Fitting an antibody to a bacterial single-strand binding protein

The surface covered by this antibody consisted of an exposed loop and the neighbouring strands, which carried several arginines. It belonged to a single-strand binding protein/primosomal replication protein n from Dethiosulfovibrionaceae, possibly just one domain of it.

Target sequence: MERLVNDIYLSGVLHFVKGDTRGENRLGSYFEFSLKREYRDMDGSDRVDYLRMRAFDPEIIRWLEAQEENTPIWVAGELRSSLGSGRIYVLVKKVQVLNQL

Starting antibody Fv: VH: QVQLQQSGTELKKPGASVKISCKATGYTVTDFDIEWIKQRPGHGLEWIGEIDPDEGKLNYNENFKGKATFTANTSSNTVYMQLSSLTSEDSAVYYCARFGEEGSLDYWGQGTLVTVSA VL: DIVMTQSQKFMSTSVGDRVSVTCKASQNIKKRLAWYQEKPGQSPKTLIYSASSRVSGVPDRFTGSASGTDFTLTITNVQSEDLAEYFCQQVYTGSLTFGGGTKLEIK

A model of the two together, with the target as the first chain:
Amino acid sequence: MERLVNDIYLSGVLHFVKGDTRGENRLGSYFEFSLKREYRDMDGSDRVDYLRMRAFDPEIIRWLEAQEENTPIWVAGELRSSLGSGRIYVLVKKVQVLNQL
Amino acid sequence: QVQLQQSGTELKKPGASVKISCKATGYTVTDFDIEWIKQRPGHGLEWIGEIDPDEGKLNYNENFKGKATFTANTSSNTVYMQLSSLTSEDSAVYYCARFGEEGSLDYWGQGTLVTVSA
Amino acid sequence: DIVMTQSQKFMSTSVGDRVSVTCKASQNIKKRLAWYQEKPGQSPKTLIYSASSRVSGVPDRFTGSASGTDFTLTITNVQSEDLAEYFCQQVYTGSLTFGGGTKLEIK
């Protein structure tokens, strides 16, 4: 069987909505944060997106907890929906500082 | 457009319970956490705790464990706080507030006055 | 719990002056701090999030700053409508505790 494609690549800045952002679902314990993206929209207005992110890998969580607000980052992962509301989030598979390139 | 509408003033006797409602309009209540705050004259603002209506996560200030209980009815877009075993120390204005994407309480209810007297 | 201390309970100032409201955290909160303004008879509203970021629509005479665990809300060119109580709140971890508040009076 062919696998379904679900690959997301995003850049932006790290935004901590709340400091205590840990939770649990059937996949395990996670750390939730936002990828904040500021841009000029198609109508010429300035916009800010807050993209919901969840990390379940303990190594990634430890790395995220060491970072400061507004750190520029790259994220690779998958789109997922929450069990309760069906809201979309990115399951983070890889993260790094944007400026390391 | 976003509003949090709280239930009205409550006059209670010691030992009773009270249930305060907080109805969200202008957004879907499961999109944001709701925080509960107590304000007594001369005591400032005191954080009671929070509910995540999406995942069902509850977080209580230790001082309010056993005193406050949070619930949600997502079909009515409403969250609730119940205060049990009321004493005069529970006389206060109680707020519900939404924890916004910016990282602060961006919308507040109008407050609910609870008065406990013999 | 993280204790948020606003050492000045009352402050008095005049229109046009500069005033600074201070808030100290009992531990590092990684700048996850909000400032609120509560005017008489109104619910609180947010002025500053993330220690120094101004909420849209808040006048630029309100400025937040941080040095370690010391946080400051500075109001320049004070106006009569700035009569209010000002609260800090840590939003880092545990109980999301508030400072005790600072009442600003305008002479």

H: and L: mark the antibody's heavy and light chains, each numbered sequentially, and residues without a prefix are the target's. All structures and effects on binding came from computation, and none was measured.

In round one, the framework edit L:Tyr49 to Asp reduced predicted affinity. The tyrosine had only grazed Lys36 and Tyr50, and the variant could not be placed reliably on the target, so the cause stayed unclear. The starting design remained the current lead.

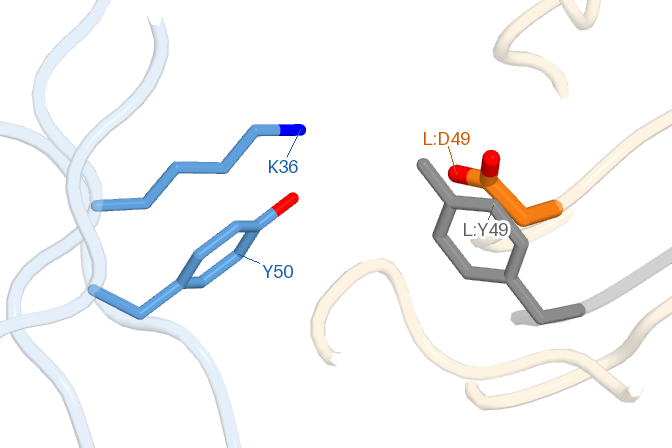
L:Tyr49 to Asp beside Lys36 and Tyr50, with the old side chain gray, the new one orange and target residues blue. Dashes in these pictures mark polar contacts in a single prediction; some don't hold up in repeat predictions, and the text doesn't count them.

Round two modelled L:Arg32 to Phe in CDR-L1, and it appeared to enhance binding. The arginine had packed against Phe16 and Gly19, and the ring added Lys18. A neutral aromatic group plausibly suited this loop better than a positive charge near a lysine. Across the interface, H:Asp54 gained a salt bridge to Arg52. This variant became the current lead.

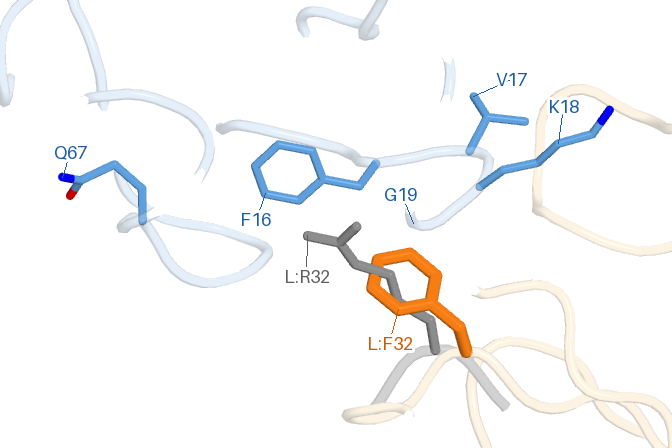
L:Arg32 to Phe with Phe16, Val17, Lys18, Gly19 and Gln67.

For L:Gly94 to Lys in round three, the affinity prediction was an improvement over the current lead. The CDR-L3 glycine had made no steady contact, whereas the lysine rested against Asp20, and H:Lys57 formed a salt bridge to that same aspartate. Positive charge around Asp20 may have outweighed the loss of L:Tyr92's contacts with Gly19 and L:Leu96's with Lys18. The edit was carried forward.

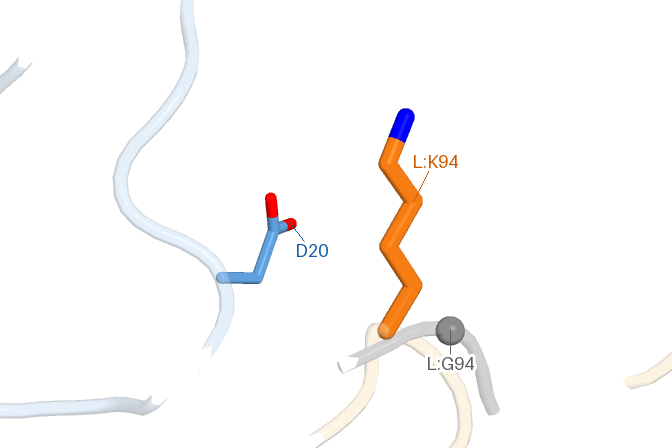
L:Gly94 to Lys with Asp20.

After H:Glu55 to His in round four, the binder was expected to lose affinity. This CDR-H2 glutamate had packed against Arg54 and formed a salt bridge with it, but histidine hardly reached it. Neighbouring H:Asp54 also lost its bridges to Arg52 and Arg54, suggesting that the acids worked together. The edit was dropped.

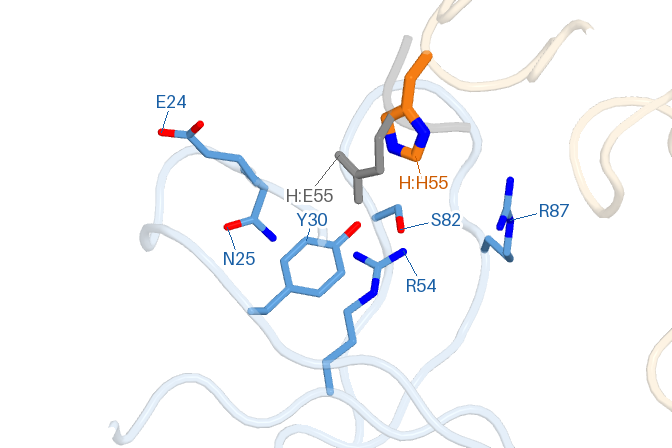
H:Glu55 to His with Glu24, Asn25, Tyr30, Arg54, Ser82 and Arg87.

Set against the current lead, round five's H:Gly103 to Ile ranked far lower for predicted binding and was discarded. The CDR-H3 glycine had just brushed Val17, and the variant gave no trustworthy pose. A branched side chain may have crowded the loop or prevented a backbone shape that glycine allowed.

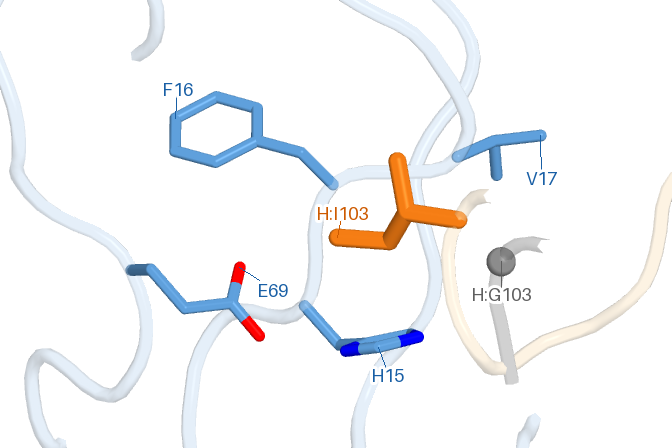
H:Gly103 to Ile with His15, Phe16, Val17 and Glu69.

Round six paired H:Phe99 to Leu with L:Val91 to Leu, and the model indicated that the variant probably bound better. H:Leu99 packed on Val17 and Lys18, as the phenylalanine had. L:Leu91 kept its backbone hydrogen bond to Gly19 and added packing on Lys18, although H:Glu35 lost its salt bridge there. The leucines may have fitted well around the lysine's hydrocarbon stem, but neither could be credited alone. Both entered the current lead.

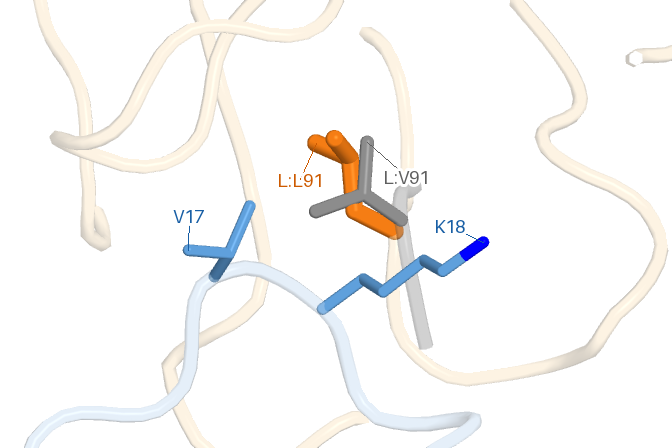
L:Val91 to Leu with Val17 and Lys18.

In round seven, H:Gly103 to Phe sharply reduced predicted affinity and was rejected. The ring, like the glycine, scarcely met Val17. H:Glu102 and L:Lys30 picked up contacts, while H:Glu55 lost a hydrogen bond to Ser82 and H:Lys57 its bridge to Asp20. As with isoleucine, bulk here seemed to disturb the fit.

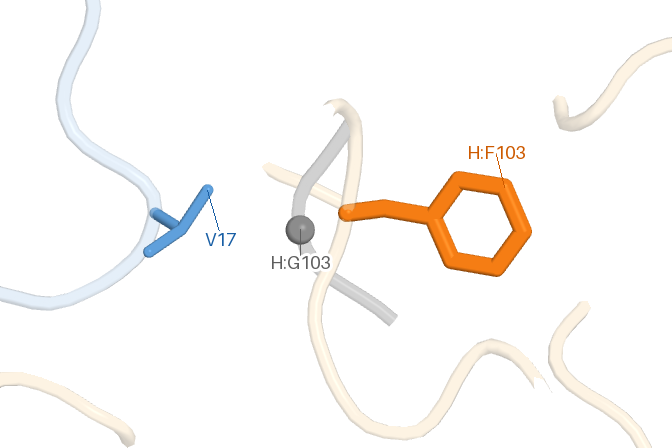
H:Gly103 to Phe with Val17.

Round eight modelled H:Asp54 to His together with H:Lys57 to Leu, which appeared to impair binding severely. Histidine hydrogen-bonded to Arg54, Ser82, Ser85 and Arg87, but the aspartate's salt bridges to Arg52 and Arg54 were gone. Leucine gave up the lysine's bridge to Asp20 and its hydrogen bond to the Arg22 backbone, merely skimming Gly23, Glu24 and Tyr30. Lost charge pairing was a likely cause, though the blame could not be divided. Neither edit was kept.

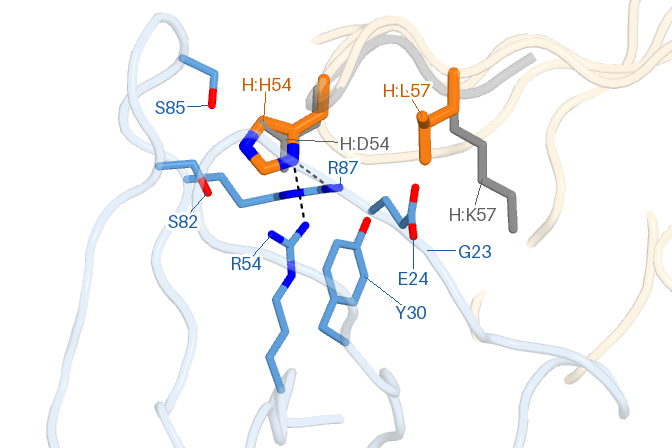
H:Asp54 to His and H:Lys57 to Leu with Gly23, Glu24, Tyr30, Arg54, Ser82, Ser85 and Arg87.

For round nine's H:Asp31 to Ser in CDR-H1, the affinity prediction was about level with the current lead, which stayed in place. Serine still packed on Arg87 but lost the salt bridge, and a backbone hydrogen bond switched from Arg87 to Arg52. This particular charge pair therefore seemed replaceable.

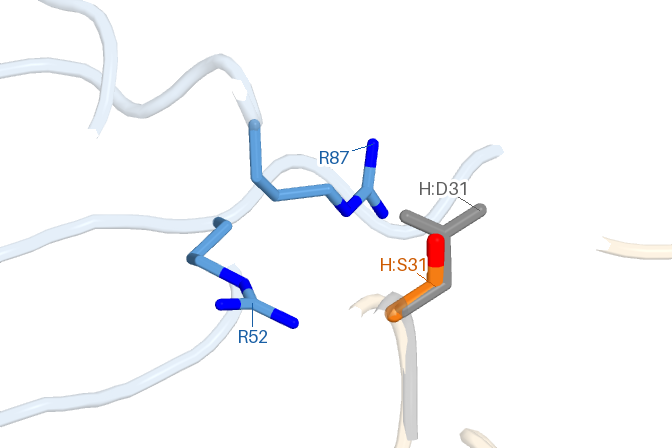
H:Asp31 to Ser with Arg52 and Arg87.

After H:Asp54 to Tyr in round ten, a large loss of affinity was predicted. Tyrosine lay against Ser82, Gly84, Ser85 and Arg87 and hydrogen-bonded to the Leu83 backbone. However, the bridges to Arg52 and Arg54 vanished, and H:Asp31 lost its hold on Arg87, which paired with H:Asp52 instead. Broad packing apparently could not replace a compact acid, so the aspartate stayed.

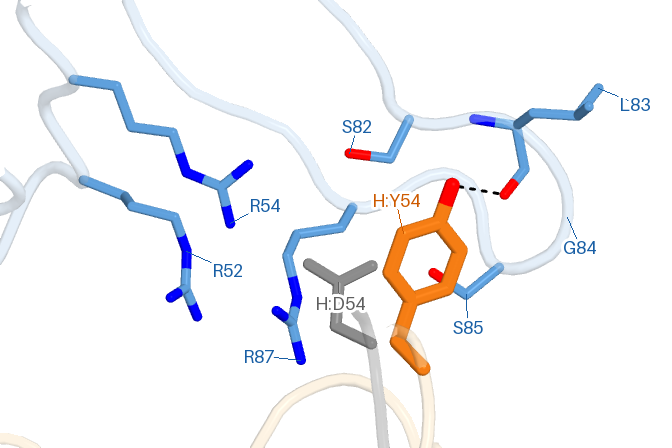
H:Asp54 to Tyr with Arg52, Arg54, Ser82, Leu83, Gly84, Ser85 and Arg87.

Compared with the current lead, H:Leu99 to His in round eleven ranked far lower for modelled binding and was set aside. Histidine still packed on Lys18 but traded packing on Val17 for a hydrogen bond to its backbone, and H:Lys57 lost its bridge to Asp20. A polar ring seemed a poor match for this hydrophobic spot.

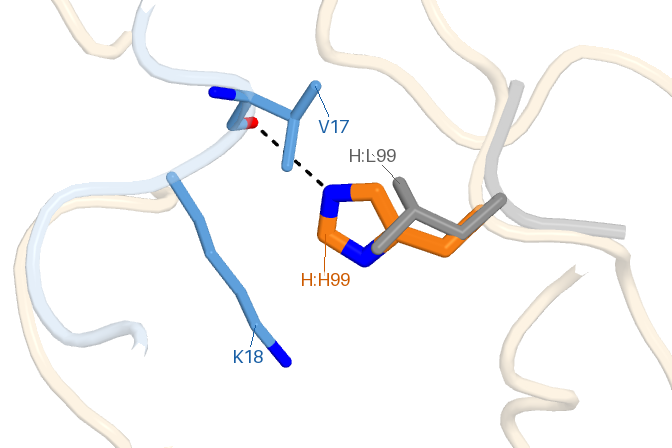
H:Leu99 to His with Val17 and Lys18.

Round twelve's H:Leu99 to Ala variant probably bound far worse, according to the model. Alanine lost Val17 and barely reached Lys18. H:Glu35 regained its bridge to Lys18, but the links from H:Glu55 to Ser82 and H:Lys57 to Asp20 broke. The position seemed to need size as well as nonpolar character, and leucine was retained.

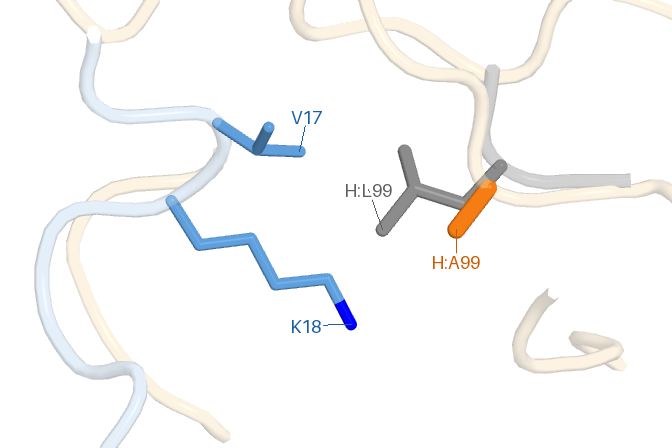
H:Leu99 to Ala with Val17 and Lys18.

In round thirteen, H:Phe32 to Arg combined with H:Glu102 to Tyr greatly reduced predicted affinity. Both original residues had touched the target only lightly. The tyrosine now packed on Tyr50, but the arginine brought a positive charge close to Arg87, and L:Leu91 lost its packing on Lys18. Repulsion was a plausible cause, though neither edit was tested alone. Both were dropped.

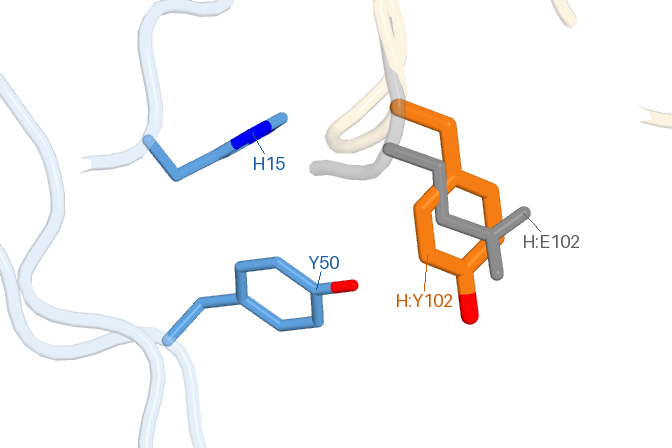
H:Glu102 to Tyr with His15 and Tyr50.

Round fourteen modelled L:Tyr92 to Trp, which appeared to leave binding essentially unaffected. The backbone hydrogen bond to Asp20 survived and the larger ring added packing on Gly19, while H:Glu55 lost its bond to Ser82. With the main contact made through the backbone, either ring seemed acceptable. The current lead kept its tyrosine.

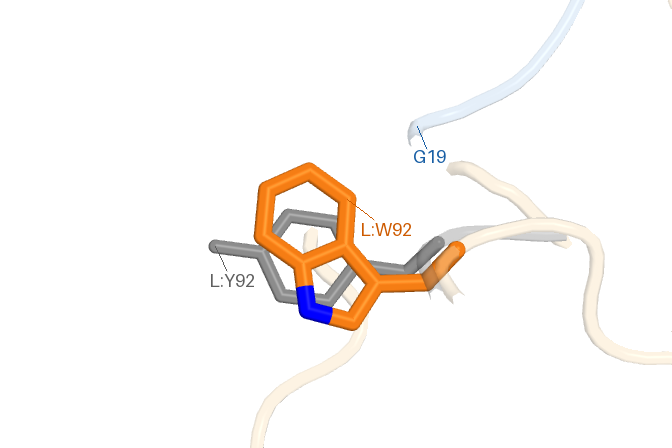
L:Tyr92 to Trp with Gly19.

For H:Asp52 to Pro plus L:Leu91 to Glu in round fifteen, the affinity prediction was a steep decline, and the pair was rejected. Neither residue at H:52 made steady contact. The glutamate kept the backbone bond to Gly19 but lost the packing on Lys18 without forming a salt bridge. H:Glu55 and H:Lys57 also lost contacts, so proline may have distorted CDR-H2, but the two effects could not be separated.

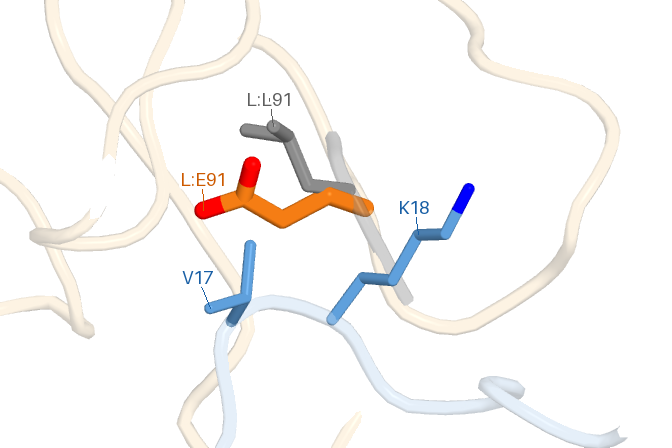
L:Leu91 to Glu with Val17 and Lys18.

The best design overall was the one from round six, carrying L:Arg32 to Phe, L:Gly94 to Lys, H:Phe99 to Leu and L:Val91 to Leu. Its predicted binding was far better than the start's, and its interface was modelled with confidence.

Final sequence: VH: QVQLQQSGTELKKPGASVKISCKATGYTVTDFDIEWIKQRPGHGLEWIGEIDPDEGKLNYNENFKGKATFTANTSSNTVYMQLSSLTSEDSAVYYCARLGEEGSLDYWGQGTLVTVSA VL: DIVMTQSQKFMSTSVGDRVSVTCKASQNIKKFLAWYQEKPGQSPKTLIYSASSRVSGVPDRFTGSASGTDFTLTITNVQSEDLAEYFCQQLYTKSLTFGGGTKLEIK

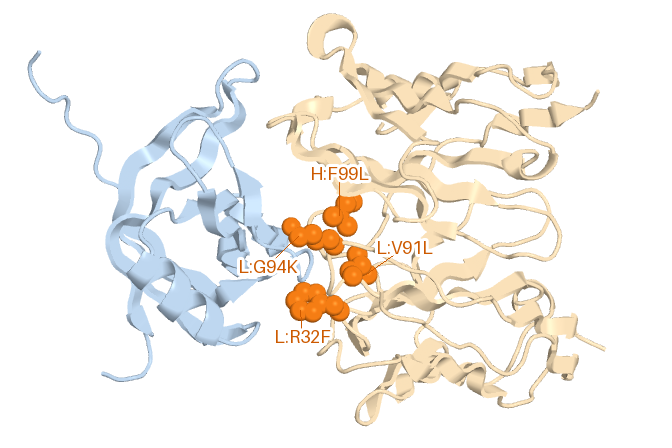
The final complex, with the target pale blue, the binder pale orange and side chains that differ from the start as orange spheres.

On the target's loop from Phe16 to Gly19, the predictions favored nonpolar packing from L:Phe32, H:Leu99 and L:Leu91, with H:Asp33 and H:Glu50 pairing with the charge of Lys18. L:Leu91 and L:Tyr92 supplied backbone hydrogen bonds to Gly19 and Asp20. Around Asp20 the preference was for lysines, at L:94 and H:57, while Arg52 and Arg54 were best met by the acids H:Asp54 and H:Glu55. Serine at H:31 and tryptophan at L:92 were tolerated.

The predictions argued against bulk at H:103, a small or polar side chain at H:99, aspartate at L:49 and the removal of either H:Asp54 or H:Glu55. Less certainly, since these came only in paired edits, they also disfavored positive charge at H:32 beside Arg87, proline at H:52 and an acid at L:91.